Interviewer: The target is a lipoprotein antigen from Actinomycetota: MNIRIVLLAAASAAALTACGSQEPALGTRTAQVSVNGQQTAKIPVECSQAGWTWLISDFGEKTPGFSASVSTGDNVAAHSVEIRDLEGFTGAFWEGTVGDGKAVINDSIIKITGTAKGSFADNPTEAAEAKYEITTTC

The starting nanobody, numbered sequentially, is: EVQLVESGGGLVQPGGSLRLSCAASGFTVSDHYMSWVRQAPGKGLEWIGRIDTKGNLEYNPSLQSLVTISRDNSKNTLYLQMNSLRAEDTATYYCARERGDEYVLEVWGQGTTVTVSS

Computed backbone of the complex, before any changes:
């Protein structure tokens, strides 16, 4: 099945480049995600910019993984977050529709926080909400 | 191979109407929650609405008066009717297949671009 990352497909020029040094930190952008306070390991991400908006996604829209869109500039805001099987949770924030999200940018660190609506894998027929926090250095 | 292909975009004047199509292959569109999403230039993703397996509709409240989603199961095709278009509706419009009913979009089309300009 071919799944395309609509957010990042054309702007993947920021791909990882490793040259045998501290390459996990160099050339690799990462994020950490917490779901109801349970934090993931660092997740490699692609960050692309379309105008004032950063599109943040793991490579290839992986499961487990996440995707997010945030605007920058004078009005920093979160517009969407999708969580795919992180800490057992799958769900989304879509501005104006479901969940909520806020974004802040300090010293090139993007932090997105809010509530996503979805379900947990151990009870997938029951609607649930989860608090999320995403931190990345795009 | 699972694919979604949008069409019907183009240039339209303010106040005009346009119907977008989303042809699905490799799966039956009526077996899934299907969504429309758009991205205006330099903006974030904006969820437009969805149709469930029974034909029930849900819309983003801010767009509900501008759009209508429908599905033609015999053509395996999803539609987005847009009316009273404004310059701010200029965007790339995508259809997508949801993963279950969780508002998470697992299969995306390539998008079709709508430009609203006089």
């Amino acid at each position: 099945m071919n799944i395309r990352i609509v957010l990042l497909a054309a702007a993947s020029a920021a791909a990882l480049t490793a040259c045998g040094s501290q390459e996990p930190a160099l050339g690799t952008r990462t994020a950490q995600v917490s779901v109801n306070g349970q934090q993931t390991a660092k997740i490699p991400v692609e960050c692309s910019q379309a105008g004032w908006t950063w599109l943040i996604s793991d490579f290839g829209e992986k499961t487990p993984g996440f995707s997010a869109s945030v605007s920058t500039g004078d009005n920093v805001a979160a517009h969407s977050v999708e969580i795919r099987d992180l800490e057992g949770f799958t769900g989304a924030f879509w501005e104006g529709t479901v969940g909520d999200g806020k974004a802040v940018i300090n010293d090139s660190i993007i932090k997105i926080t809010g509530t996503a609506k979805g379900s947990f894998a151990d009870n997938p027929t029951e609607a649930a909400e989860a608090k999320y926090e995403i931190t990345t250095t795009c | 191979e699972v694919q979604l292909v949008e069409s019907g975009g183009g240039l339209v004047q303010p106040g005009g109407s346009l119907r977008l199509s989303c042809a699905a292959s490799g799966f039956t569109v009526s077996d899934h929650y299907m969504s429309w999403v758009r991205q205006a230039p330099g903006k974030g993703l904006e969820w437009i609405g969805r149709i469930d397996t029974k034909g029930n509709l849900e819309y983003n409240p801010s767009l509900q008066s501008l759009v209508t989603i429908s599905r033609d199961n015999s053509k395996n095709t999803l539609y987005l009717q847009m009316n009273s278009l404004r310059a701010e509706d200029t965007a790339t419009y995508y259809c997508a297949r949801e993963r279950g009913d969780e508002y998470v979009l697992e299969v995306w089309g390539q998008g079709t671009t709508v430009t609203v300009s006089s």

Designer: All structures and binding effects here are computed, not measured.

Interviewer: What does E102L/Y103R do in the binder's CDR3 loop?

Designer: E102 lies against target T90 and G118 and hydrogen-bonds to S119, while Y103 touches target V98 and makes a backbone hydrogen bond to W94. The candidate scores far below the start, which remains the reference. It has no reliable bound pose, so neither mutation can be singled out.

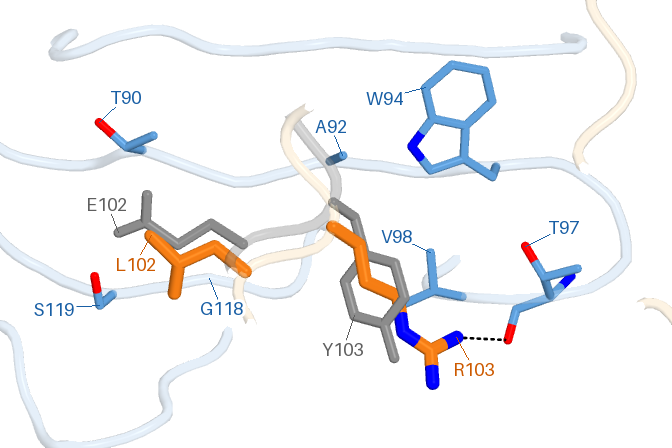
E102L/Y103R near target T90, W94, V98 and S119, with old side chains gray, new ones orange and target residues blue. Dashes in these pictures mark polar contacts in a single prediction; some don't hold up in repeat predictions, and the text doesn't count them.

Interviewer: And E102N/V104D?

Designer: This changes E102 again, along with CDR3's V104, which rests on target R84, T90 and G91. The pair is predicted to impair binding severely, and no dependable pose emerges. Burying aspartate's charge may be costly, but its effect is not isolated.

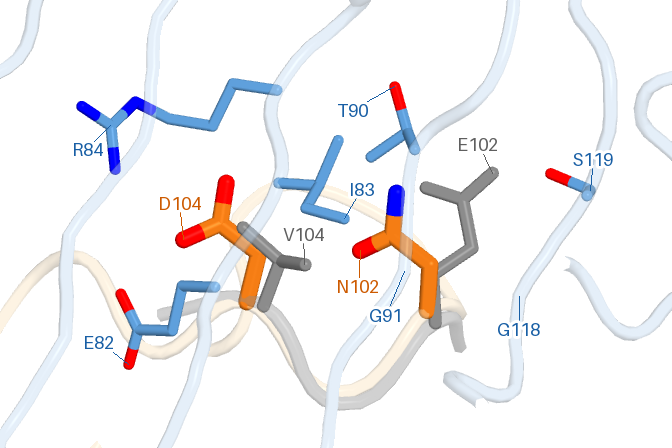
E102N/V104D near target R84, T90, G91 and S119.

Interviewer: What about R99L, also in CDR3?

Designer: R99 only grazes target T63, R84, D85 and T90. Leucine is predicted to improve binding, and this becomes the reference. L99 just brushes T63 and T90, so added contact does not explain the gain. Removing a positive charge near target R84 may.

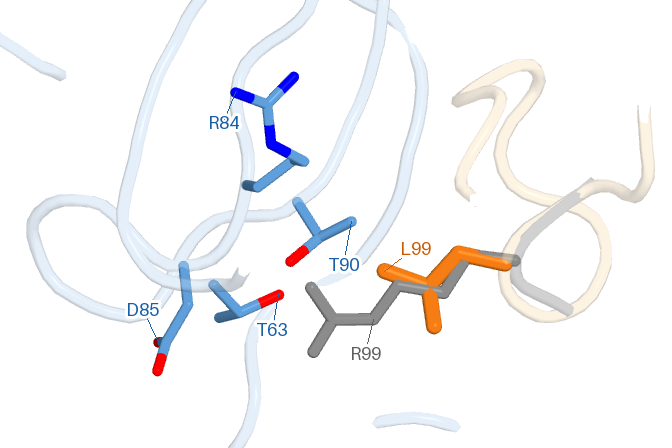
R99L near target T63, R84, D85 and T90.

Interviewer: How does V104N fare on that background?

Designer: Here V104 sits against target R84 and G91. The candidate is predicted to bind more weakly. Asparagine keeps the R84 contact and hydrogen-bonds to the backbone of target I83 and G91, while binder G42 loses its backbone bond to target T53. The new bonds may not repay the cost of stripping water from the amide.

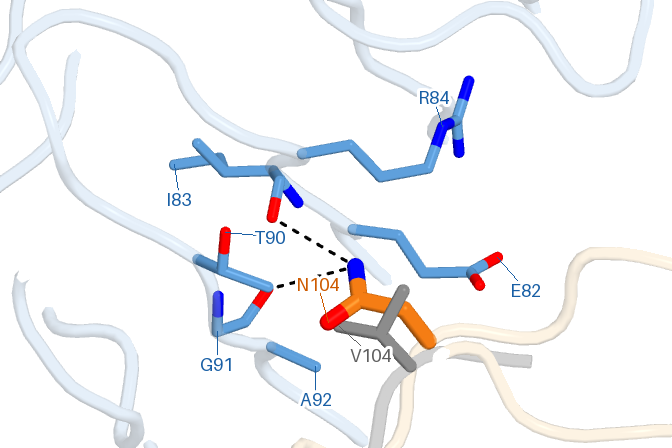
V104N near target I83, R84 and G91.

Interviewer: What happens with E58L/L99E?

Designer: E58, in CDR2, skims target T97, and L99 skims T63 and T90. This scores far below the reference. L58 makes no lasting contact, and E99 hardly reaches T90. Binder Y103 picks up target K117, but framework V37 loses target W94. Position 99 may prefer a nonpolar side chain, though either mutation could be responsible.

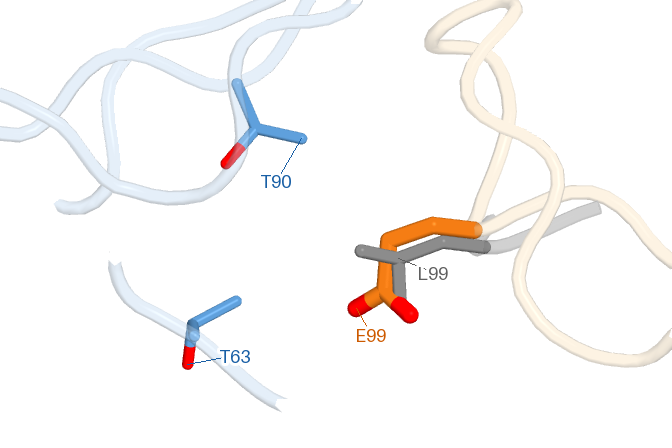
L99E near target T63 and T90.

Interviewer: And L105M?

Designer: L105, in CDR3, leans on target W94 and makes a backbone hydrogen bond to E82. Methionine is predicted to be helpful and joins R99L in the reference. The contacts stay the same, so they offer no explanation, but a flexible, unbranched chain may fit the tryptophan ring better.

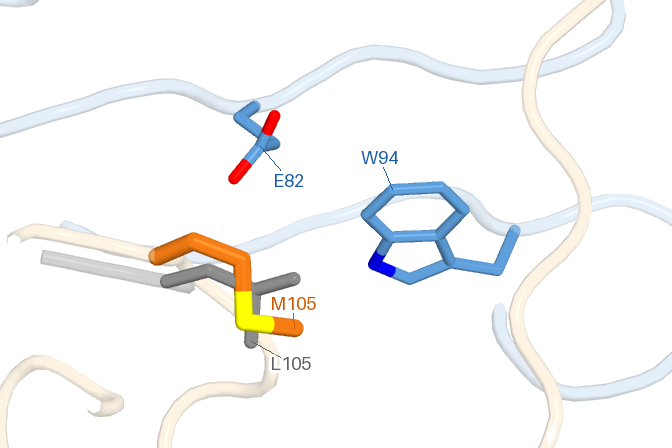
L105M near target E82 and W94.

Interviewer: What does V104N do with M105 present?

Designer: V104 now contacts target E82, R84 and G91. The mutation is again predicted to impair binding. N104 lies against E82 and R84 and bonds to the G91 backbone, and binder Y103 gains packing against target W94. On both backgrounds, extra hydrogen bonding seems a poor trade for valine's nonpolar surface.

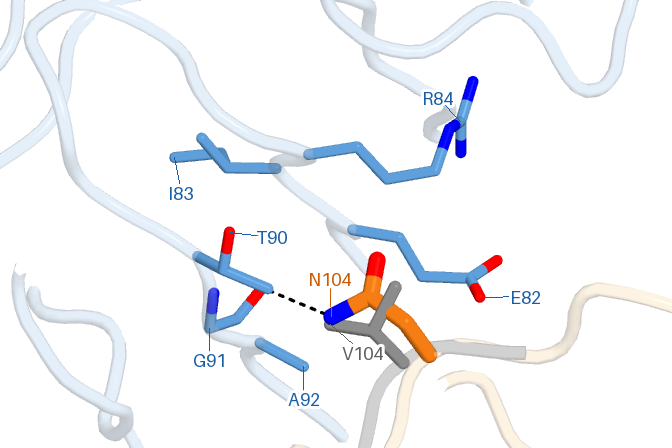
V104N near target E82, R84 and G91.

Interviewer: How about Y103H?

Designer: Y103 has its backbone bond to target W94 and its contact with V98. Histidine is predicted to be harmless, scoring about level, and the reference keeps tyrosine. H103 preserves both interactions, suggesting that another aromatic ring can do the job.

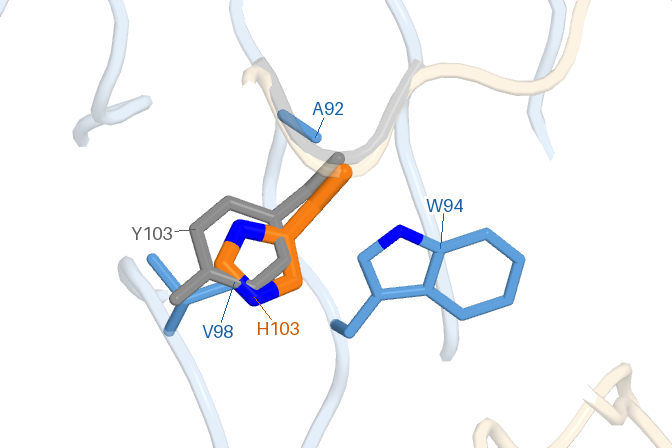
Y103H near target A92, W94 and V98.

Interviewer: And Y103S?

Designer: This replaces the same tyrosine beside target W94 and V98, and the candidate is predicted to bind much more weakly. Serine keeps the backbone bond but loses V98, although binder N60 gains a contact with target T97. Serine is probably too small to cover this hydrophobic spot.

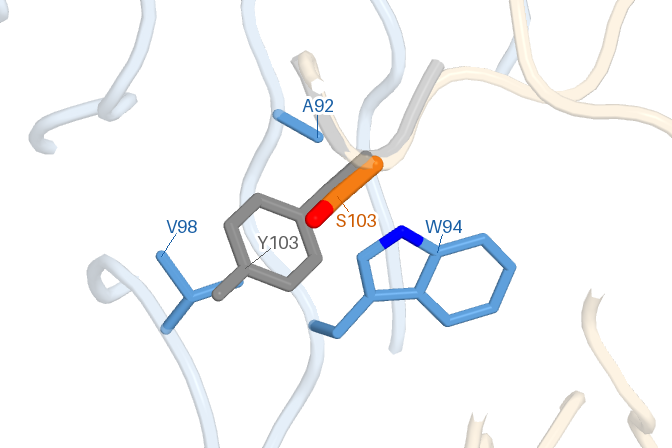
Y103S near target A92, W94 and V98.

Interviewer: What comes of L99E/V104I?

Designer: L99 lightly touches target T63, R84 and T90, and V104 rests on E82, R84 and G91. The pair is predicted to be very harmful. I104 adds target T90, but E99 holds no stable contact. Binder Y103 gains packing on target W94, and in the framework, G44 gains a backbone bond to target T53 while L45 loses its bond to target S69. Two poor candidates share L99E, which casts suspicion on it without isolating it.

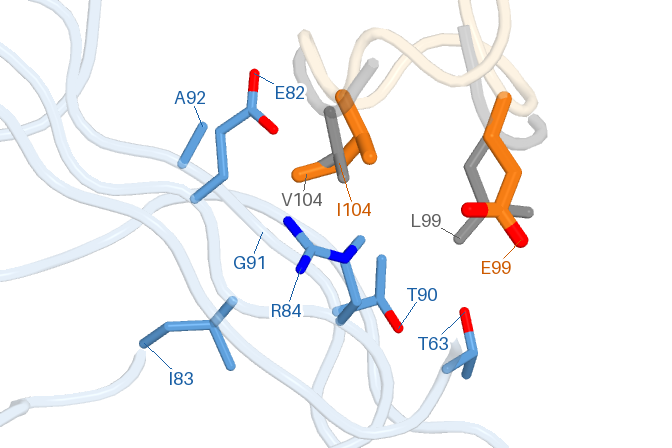
L99E/V104I near target T63, E82, R84 and T90.

Interviewer: What about E102K/V104A?

Designer: E102 meets target T90, G118 and S119, and V104 meets E82, R84 and G91. This candidate is predicted to bind more tightly and becomes the reference. K102 lies along T90 and S119, keeps the S119 hydrogen bond and adds one to the backbone of target P124. A104 only grazes its surroundings. Lysine's reach and its ability to donate a bond to a backbone carbonyl may help, but the credit belongs to the pair.

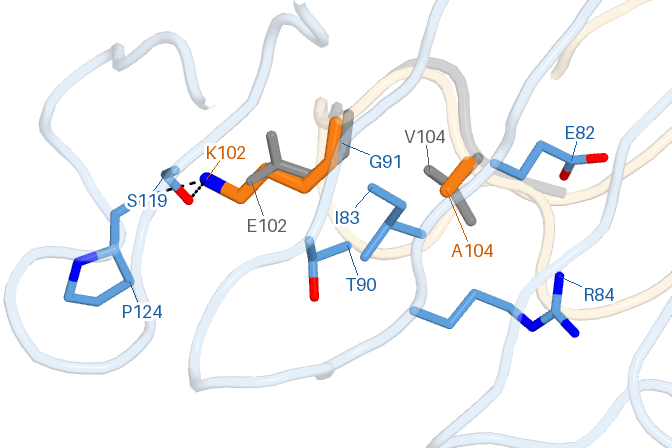
E102K/V104A near target R84, T90, S119 and P124.

Interviewer: How does Y103L compare?

Designer: Y103 still bonds to target W94 and touches V98. Leucine scores below the reference. Both interactions survive, and the framework adds a K43 backbone bond to target T53 and L45 packing against target S69, so the contacts do not explain the drop. Taken with histidine and serine, it suggests that a flat ring fits best.

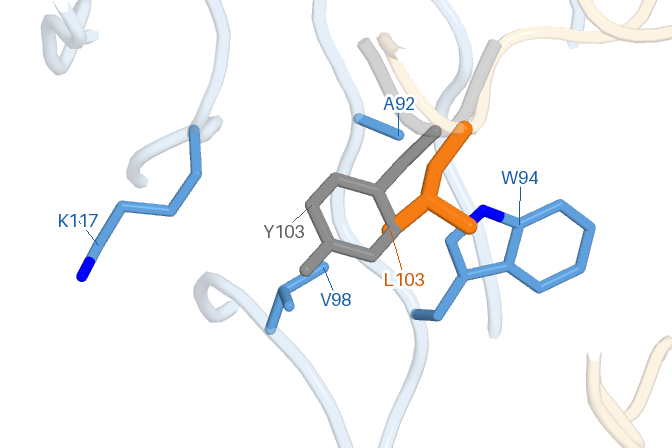
Y103L near target W94, V98 and K117.

Interviewer: And L99H/M105E?

Designer: In this reference L99 sits against target R84 and T90, while M105 covers W94 and bonds through its backbone to E82. The mutations are predicted to impair binding. H99 keeps only T90, and E105 keeps the backbone bond but loses W94, while binder A104 settles against target G91. Lost nonpolar packing at either mutated position could account for it.

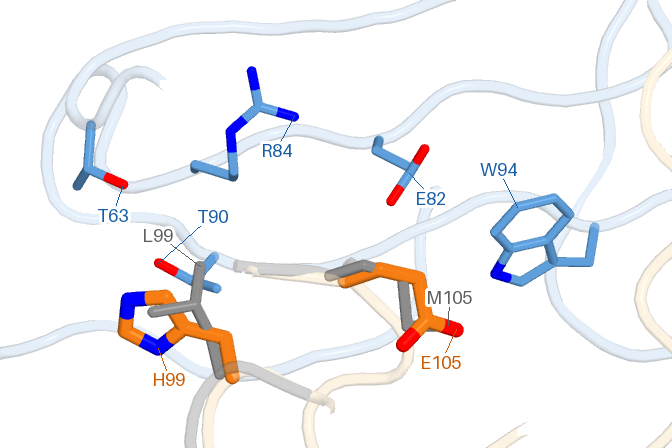
L99H/M105E near target E82, R84, T90 and W94.

Interviewer: What does K102R/A104Y do?

Designer: K102 engages target T90, S119 and P124, and A104 lies loosely over the target strands carrying E82 to R84 and T90 to A92. The candidate scores far below the reference. R102 retains lysine's contacts and adds target G118. Y104 presses on E82, I83 and R84, and binder L99 loses T90. The bulky tyrosine may be displacing the loop.

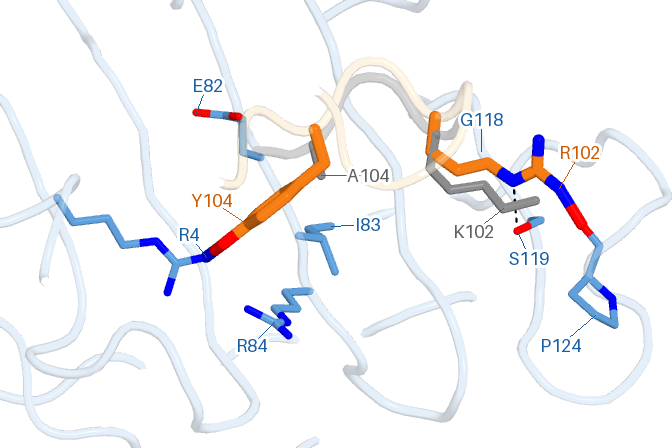
K102R/A104Y near target E82, R84, S119 and P124.

Interviewer: And A104Y/V107W?

Designer: A104 has those same light contacts, and V107, in CDR3, has no persistent one. This pair is predicted to be very harmful too. W107 stays off the target, while Y104 again meets target E82, I83 and R84. Binder L99 loses target T90 and K102 loses its packing on target S119, despite added framework contacts from K43 and L45. Crowding by tyrosine is the likely common cause, though it never appears alone.

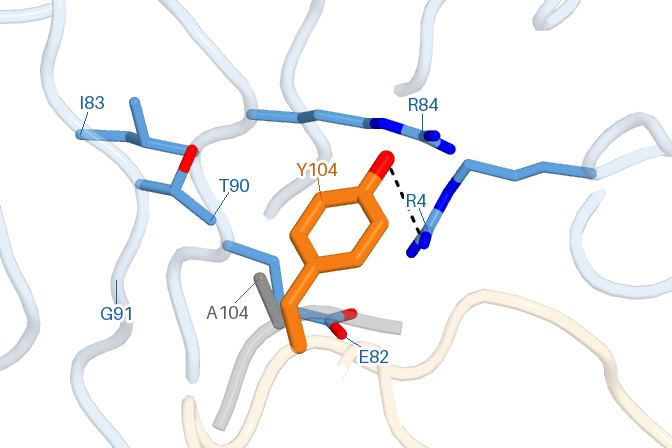
A104Y near target E82, I83 and R84.

Interviewer: What happens with L99R?

Designer: It puts the starting arginine back where leucine rests on target R84 and T90. The candidate is predicted to bind far more weakly, with no trustworthy pose. That agrees with R99L and is consistent with repulsion from target R84.

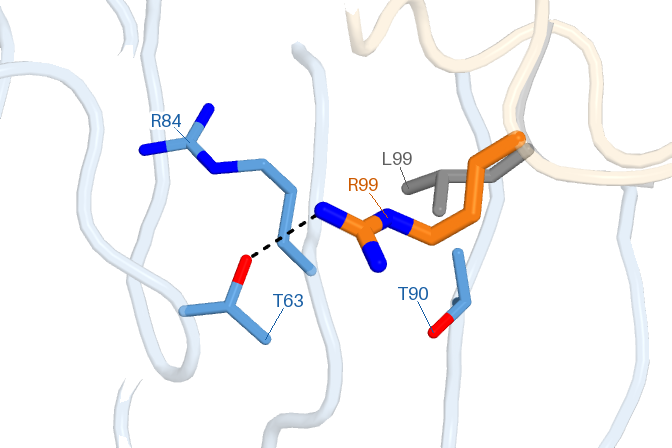
L99R near target T63, R84 and T90.

Interviewer: How about K102G?

Designer: This removes the side chain that reaches target T90, S119 and P124. It scores below the reference. Glycine gives up those contacts and forms a backbone-to-backbone bond with target A92, while binder A104 gains target E82. Lysine's contacts probably matter, and glycine may also make the loop too flexible.

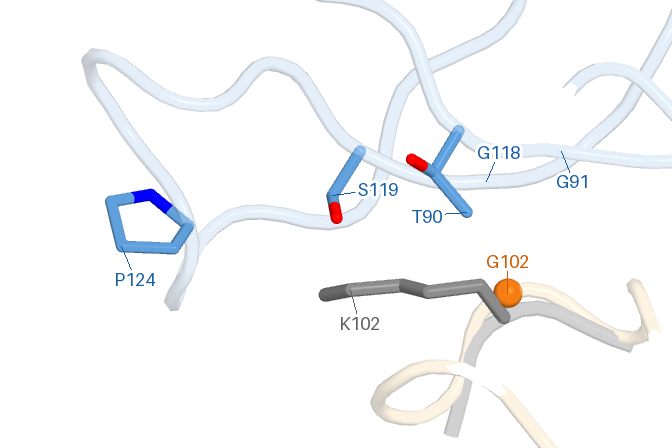
K102G near target T90, S119 and P124.

Interviewer: Which candidate ranks highest overall?

Designer: The one carrying R99L/E102K/V104A/L105M, which scores far above the start and has a confidently predicted interface. Its sequence is: EVQLVESGGGLVQPGGSLRLSCAASGFTVSDHYMSWVRQAPGKGLEWIGRIDTKGNLEYNPSLQSLVTISRDNSKNTLYLQMNSLRAEDTATYYCARELGDKYAMEVWGQGTTVTVSS

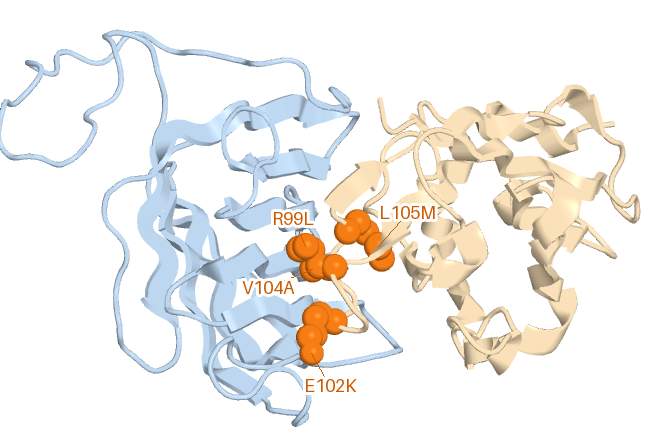
The whole final complex, with the target pale blue, the binder pale orange and the side chains that differ from the start as orange spheres.

Interviewer: So what does this target want from a binder?

Designer: The predictions favor hydrophobic cover for target W94, supplied by framework V37, L45 and W47 and by CDR3 position 105, where methionine outranks leucine. Backbone hydrogen bonds accompany that packing, from binder G42, L45, Y103 and M105 to target T53, S69, W94 and E82, respectively.

Elsewhere in CDR3, they favor leucine at 99 against target R84 and T90, and an aromatic ring at 103, tyrosine or histidine, against target V98. They also favor lysine at 102, reaching target S119 and P124, paired with a small alanine at 104.

They disfavor arginine at 99, glycine at 102, serine or leucine at 103, and asparagine at 104, even though it adds hydrogen bonds. Glutamate at 99 or 105 and aspartate or tyrosine at 104 also look worth avoiding, though that evidence comes only from paired mutations.